Client: The target is large ribosomal subunit protein uL23 from Desulforapulum autotrophicum. The site spans parts of its helices, strands and loops, and the binder is a nanobody.

Target sequence: MREYDIIRRPINTEKTNLQKETDNQITFEVARDANRVDIKNAIEKIFNTRVQAVKTMQVKGKVKQRGRIVGKRRNWKKAIVKLMPGQRIDFFEGV

Starting nanobody: EVQLVESGGGLVQPGGSLTLSCAASGFSVSESEMAWYRQAPGKKRELVAYIRFTGYIKYMDSVKGRFTISRDNAKNSVYLQMNSLRAEDTAVYYCAKDRGGGADPYDKEDYYWGQGTLVTVSS

A model of the two together, with the target as the first chain:
């Protein structure tokens, strides 16, 4: 399903966890070619929830060095998804 | 510390079946994109299948219908069921987890890798 291919992984940082607790915003890495409508539809279908707003941004890839060669990870797209009031997303957890 | 330990490789006849396992530690497979790759002698490492945290699965065309990737979130493990094996499936199989956003599949420094498990398909 295309919508399941759009949402790559959750982004769990101190900042994003605070945004989730205070602003009902959850952050994901998404497909680079996905637009806000694609992302909204995907999240609503995958997690059976309602999305109020989506904001996307390009993130610069991290610089890396392998011996004498300096490279860079690909730029990637991040999406901050604000859920409608009273909505939640629960991720799968291990034991 | 991220660790991936593959097992289940061996010698099998053409048409046979084999199940590979990947035990993960240091992270949750339920929140990760997990993949199987393989590398035949003298060839580049190539993607076989992946499973996203959402449960979305993709296979390379040559293994569709024969291989099945799955995961067990409670055991923090990933599996590759290989059926109808052919000689061209002979390779070292690797379990992999990307290192986050922007990972390049052709740059192994962007991935965490296991040591690999050898699958030999020969009569």
């Amino acid at each position: 399903m295309r919508e399941y291919d759009i949402i790559r992984r959750p982004i769990n940082t101190e900042k994003t966890n605070l945004q989730k607790e205070t602003d009902n915003q959850i952050t994901f890495e998404v497909a680079r070619d996905a637009n806000r409508v694609d992302i909204k539809n995907a999240i609503e279908k995958i997690f059976n929830t309602r999305v109020q707003a989506v904001k996307t941004m390009q993130v610069k890839g991290k610089v890396k060095q392998r011996g004498r060669i300096v490279g860079k990870r690909r730029n990637w797209k991040k999406a901050i998804v604000k859920l409608m009031p009273g909505q939640r997303i629960d991720f799968f957890e291990g034991v | 510390e991220v660790q991936l330990v593959e097992s289940g490789g061996g010698l099998v006849q053409p048409g046979g079946s084999l199940t590979l396992s990947c035990a993960a530690s240091g992270f949750s497979v339920s929140e990760s994109e997990m993949a199987w790759y393989r590398q035949a002698p003298g060839k580049k490492r190539e993607l076989v299948a992946y499973i996203r945290f959402t449960g979305y699965i993709k296979y390379m065309d040559s293994v569709k219908g024969r291989f099945t990737i799955s995961r067990d979130n409670a055991k923090n493990s990933v599996y590759l069921q290989m059926n109808s094996l052919r000689a061209e499936d002979t390779a070292v199989y690797y379990c992999a987890k990307d290192r986050g956003g922007g990972a390049d599949p052709y740059d192994k420094e962007d991935y965490y890798w296991g040591q690999g498990t050898l699958v030999t398909v020969s009569s």

Consultant: Every structure and every effect on binding here comes from computation rather than experiment. Numbering runs sequentially along each chain, without an antibody scheme. Each variant makes its swaps in the reference, meaning the best binder so far, and is compared with it.

Client: In the binder's CDR2, R52 forms a salt bridge with target D5 and lies against target R8 despite their like charges, while T54 touches target I46. Which way does affinity move with R52N+T54I?

Consultant: Sharply downward, in the prediction. No reliable pose emerges, so the new contacts are unknown. Losing the positive charge near target D5 may hurt, but the two swaps cannot be judged separately.

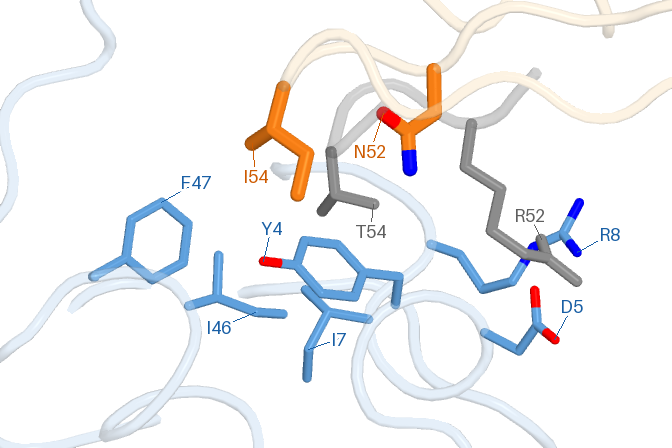
R52N+T54I near target D5, R8 and I46, with old side chains gray, new ones orange and target residues blue. Here and below, any dashes link polar atoms that lie close in one sampled model; the text goes by what most predictions agree on, which may be fewer bonds.

Client: Binder Y56 rests on target Y4 and D5, and D107 in CDR3 pairs with target K64. How does Y56D+D107N look for binding?

Consultant: Very poor; predicted binding deteriorates greatly, and the placement is uncertain. One swap trades a ring for an acid near target D5 and the other neutralizes a salt-bridge partner, so either could be responsible.

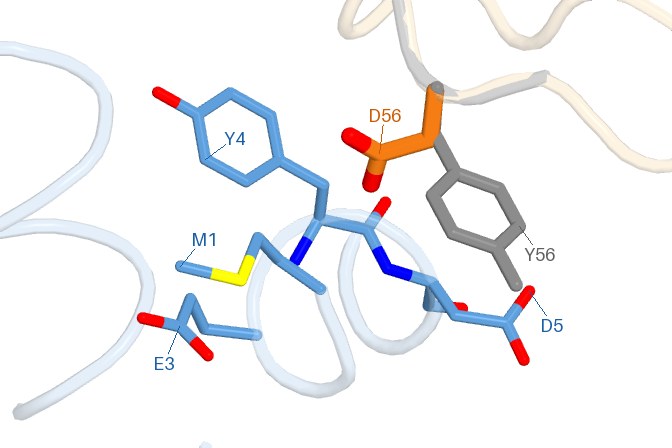
Y56D, with the variant laid onto the reference pose, near target Y4 and D5.

Client: F53 in CDR2 nestles among target I7, R8, R9, P10, F28, F47 and F91. In the model, does F53I tighten or loosen the complex?

Consultant: It loosens the modelled complex, leaving no dependable pose. Isoleucine is hydrophobic too, but it is smaller and branched, and probably fills this largely nonpolar pocket less well than a flat ring.

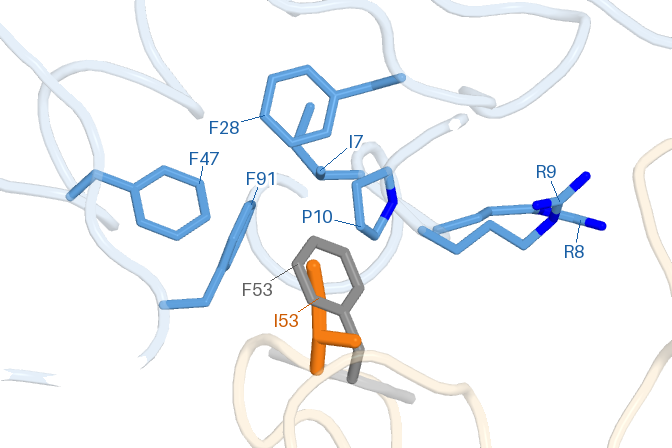
F53I among target I7, P10, F28, F47 and F91.

Client: G101 in CDR3 only grazes target R9, E29, R73 and W76. I'm curious whether G101D leaves the target bound more firmly than the reference does.

Consultant: No, less firmly, by prediction. The geometry is unresolved, but a carboxylate might be repelled by target E29 or be costly to strip of water beside target W76.

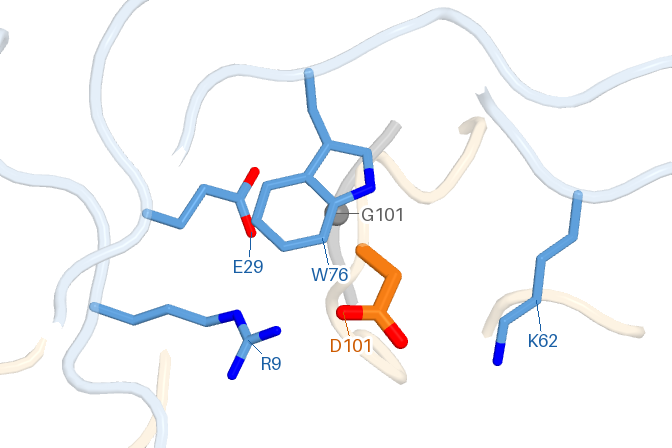
G101D near target R9, E29 and W76.

Client: E33 in CDR1 makes a salt bridge with target R8. Does E33D impair binding?

Consultant: Yes, predicted binding is impaired, with no trustworthy pose to inspect. Aspartate keeps the charge on a shorter side chain, which may hold it too far from the arginine to pair well.

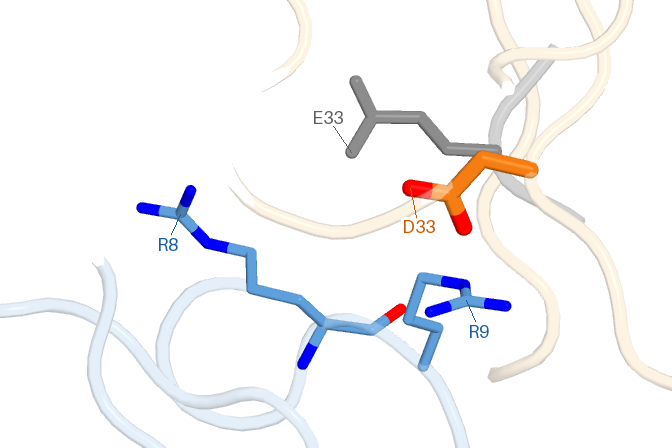
E33D beside target R8 and R9.

Client: R99 in CDR3 makes a backbone hydrogen bond to target R73, with their positive charges close together. Evaluate the effect of R99L on affinity.

Consultant: No discernible effect is predicted. L99 just brushes target R9 and R73, and binder D98 loses its salt bridge to target R9. Relief from repulsion may offset the lost contacts. The starting design remains the reference.

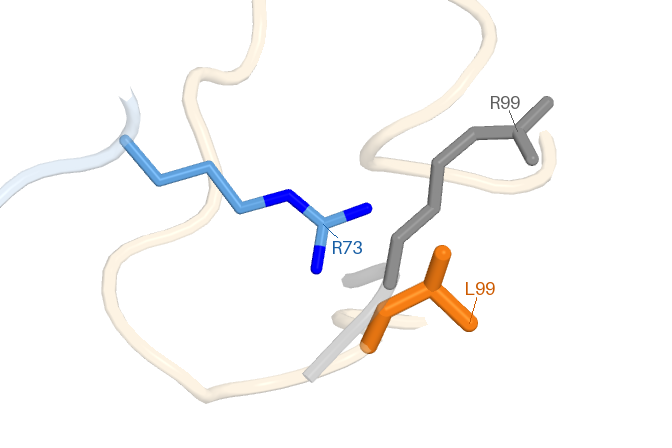
R99L beside target R73.

Client: Binder F53 occupies the nonpolar pocket, and D110 in CDR3 forms salt bridges with target K64 and R73. Which direction does affinity take with F53M+D110K?

Consultant: Steeply downward, as computed, and the binder has no settled position. Methionine gives up the ring, while lysine brings a positive charge toward two others. Both could contribute, in unknown shares.

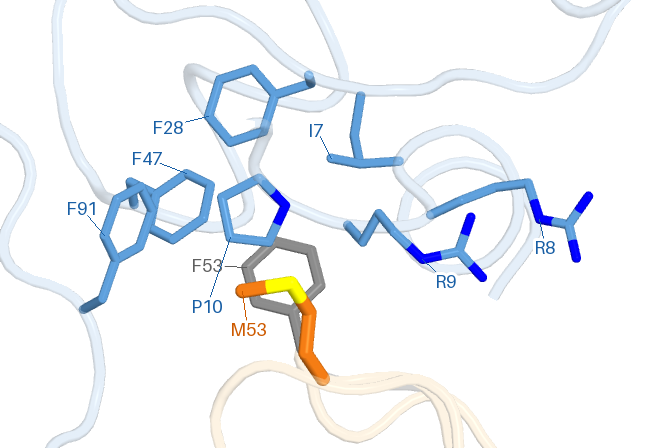
F53M, with the variant laid onto the reference pose, among target P10, F28, F47 and F91.

Client: Back to binder R52, which pairs with target D5 and leans on target R8. How does R52K look?

Consultant: Unremarkable, with predicted binding about the same, so arginine stays. K52 lies against target Y4 and remains near target R8, but the bridge to D5 goes, as does the one from binder D98 to target R9. A long, positive side chain may be enough here without that exact pairing.

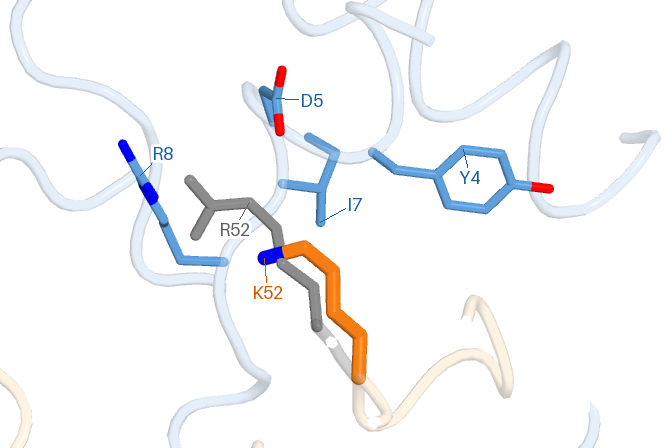
R52K near target Y4, D5 and R8.

Client: Does R52D, which reverses that same charge next to target D5, tighten or loosen the modelled complex?

Consultant: It loosens the modelled complex greatly, and no clear pose remains. Repulsion from target D5 is a likely cause, along with lost reach, which fits lysine being tolerated.

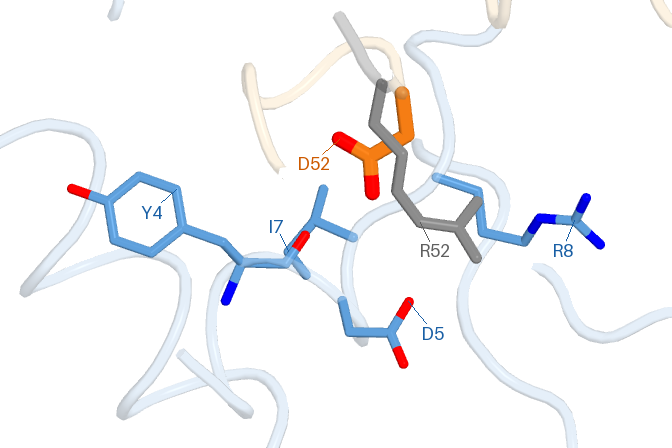
R52D, with the variant laid onto the reference pose, near target D5 and R8.

Client: E31 in CDR1 hydrogen-bonds to target N12, and binder R99 has its backbone bond to target R73. I'd like your view on whether E31I+R99V holds the target more firmly.

Consultant: Yes, more firmly in the prediction, and this becomes the reference. I31 settles against target P10 and F91, V99 makes only glancing contact with target R73, and binder R52 loses its bridge to target D5. New hydrophobic packing plausibly helps, as might reduced repulsion. The neutral result for R99L points toward I31, but neither swap is tested alone.

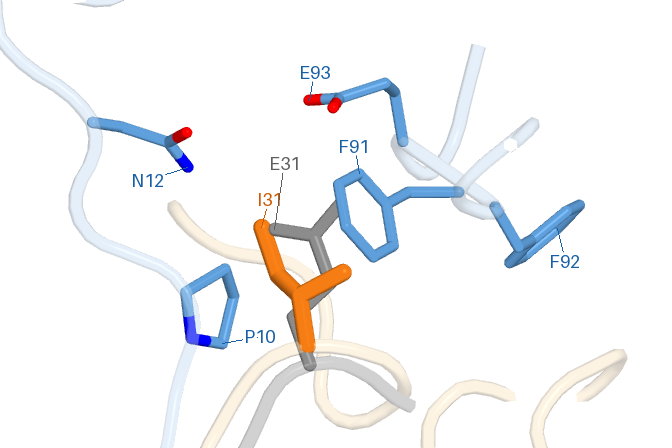
E31I near target P10, N12 and F91.

Client: In this reference, binder E33 pairs with target R9. Does E33L impair binding?

Consultant: No, it improves predicted binding and is carried forward. L33 itself has no consistent target contact. Binder R52 regains its bridge to target D5, and binder T54 hydrogen-bonds to the backbone of target Y4 and touches target I7, although binder D98 lets go of target R9. The benefit seems indirect, perhaps through better seating of CDR2. Together with E33D, this suggests that a poorly placed acid is worse here than none.

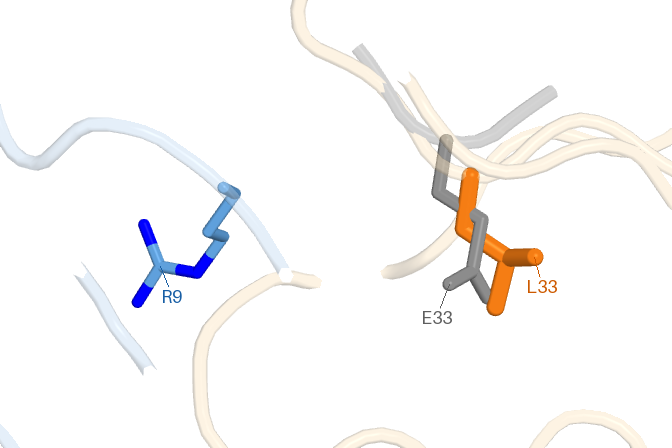
E33L near target R9.

Client: Binder Y56 still lies against target Y4 and D5. Evaluate the effect of Y56A on affinity.

Consultant: Computed affinity decreases. A56 keeps contact with target Y4 but no longer reaches D5, so the broad tyrosine ring probably supplies packing that a methyl group cannot.

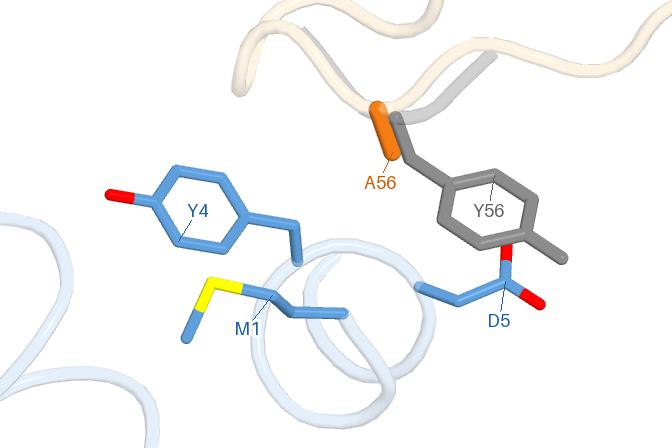
Y56A near target M1, Y4 and D5.

Client: F27 in CDR1 makes no lasting contact with the target. Which way does affinity move with F27W?

Consultant: Nowhere much; predicted affinity stays put, and the swap is not kept. W27 also fails to engage the target, which probably explains the indifference. Binder S30 loses a hydrogen bond to the backbone of target F92 at no evident cost.

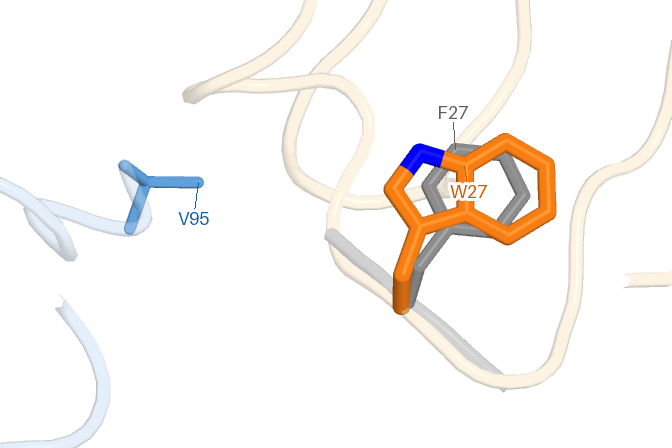
F27W with target V95.

Client: Binder F53 remains in the pocket lined by target P10, F28 and F47. How does F53T look for binding?

Consultant: Very poor; modelled binding falls steeply, with no credible pose. Threonine is small and polar, so it would likely leave much of the pocket empty. That agrees with the milder loss for isoleucine in the earlier reference.

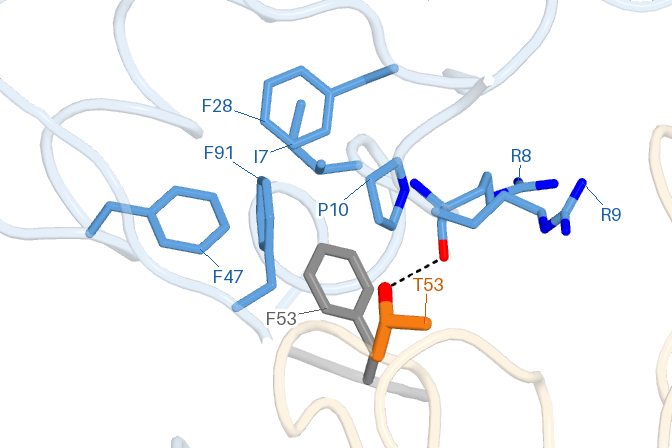
F53T among target I7, P10, F28, F47 and F91.

Client: Binder G101 still only skims target R9, E29, R73 and W76. Does G101P tighten or loosen the complex in the model?

Consultant: It tightens the modelled complex and joins the reference. P101 presses against target R9 and W76, and R9 also gains a salt bridge from binder D98 and a backbone hydrogen bond from binder G100. Farther along CDR3, D107 and D110 lose their bridges to target K64, and E109 leaves target R66. Proline probably stiffens the loop and offers a nonpolar surface, where aspartate offered a charge.

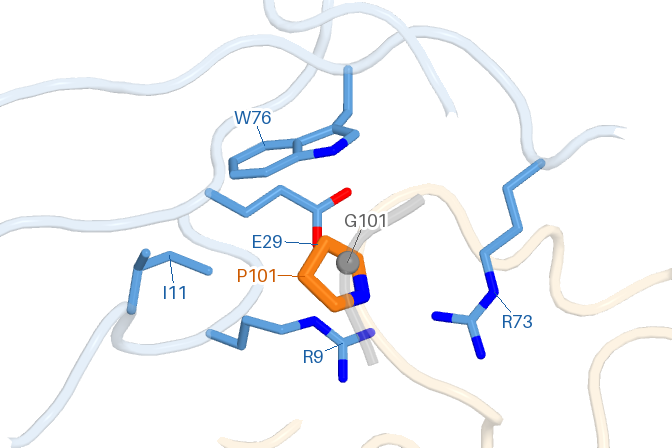
G101P near target R9, E29, R73 and W76.

Client: Binder R52 is bridged to target D5 and lies along target R8. I'm curious whether R52Y leaves the target more firmly bound.

Consultant: No, far less firmly, according to the prediction. Y52 touches target R8 and hydrogen-bonds to it, but the bridge to D5 is gone. Binder I31, E109 and D110 regain contacts with target F91, R66 and K64, respectively, without making up the loss. The missing positive charge is the likeliest explanation.

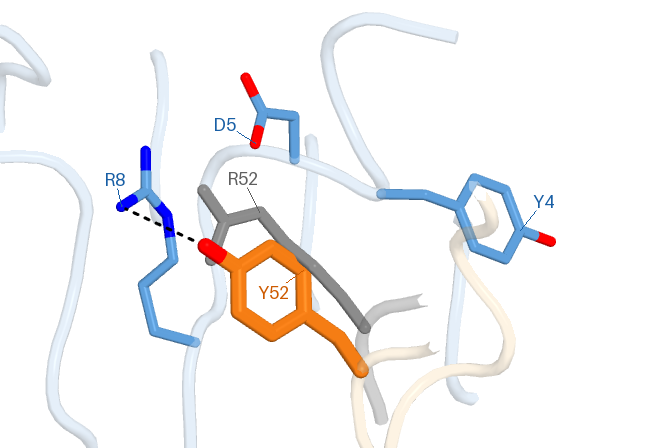
R52Y near target Y4, D5 and R8.

Client: Binder R52 and D98 form salt bridges with target D5 and R9, respectively. Does R52N+D98E impair binding?

Consultant: Yes, predicted binding is severely impaired. N52 hydrogen-bonds to the backbone of target Y4, and E98 keeps the bridge to target R9. Binder D107 gains bridges to target K64 and R66, and binder D110 to K64, while binder V99 stops packing against target R73. The other variants at position 52 cast suspicion on R52N, though D98E cannot be cleared.

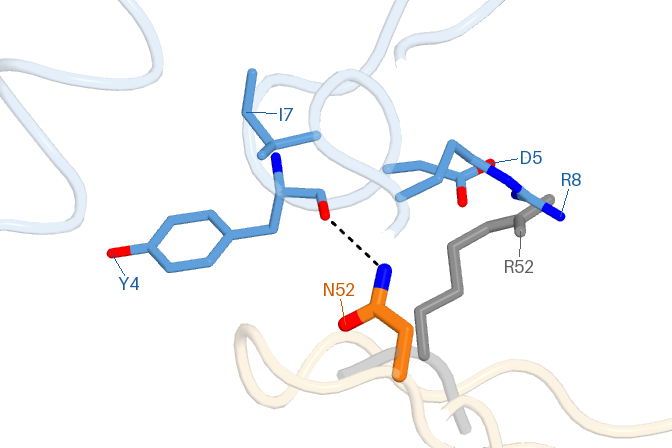
R52N near target Y4, D5, I7 and R8.

Client: Which design comes out best overall?

Consultant: The one carrying E31I+E33L+R99V+G101P. It is predicted to bind far better than the start, and its interface is modelled with confidence.

Its sequence: EVQLVESGGGLVQPGGSLTLSCAASGFSVSISLMAWYRQAPGKKRELVAYIRFTGYIKYMDSVKGRFTISRDNAKNSVYLQMNSLRAEDTAVYYCAKDVGPGADPYDKEDYYWGQGTLVTVSS

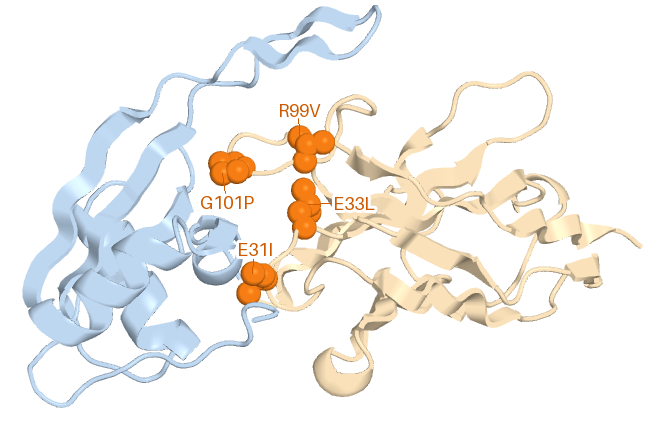
The whole final complex, with the target pale blue, the binder pale orange and the side chains that differ from the start as orange spheres.

Client: What does this target want from a binder?

Consultant: The predictions favor a CDR2 with a long, positive side chain at 52 near target D5, a phenylalanine at 53 in the pocket around target P10, F28 and F47, and a broad ring at 56 against target Y4 and D5. In CDR1 they favor leucine over an acid at 33, and probably a hydrophobic residue at 31 against target P10. In CDR3 they favor proline at 101 against target R9 and W76, with binder D98 and G100 also engaging R9, while position 99 does not need its charge.

They disfavor smaller, nonaromatic residues at binder positions 53 and 56, aspartate at 33 or 101, and loss of the positive charge at 52, which extra salt bridges from the far end of CDR3 do not appear to repay.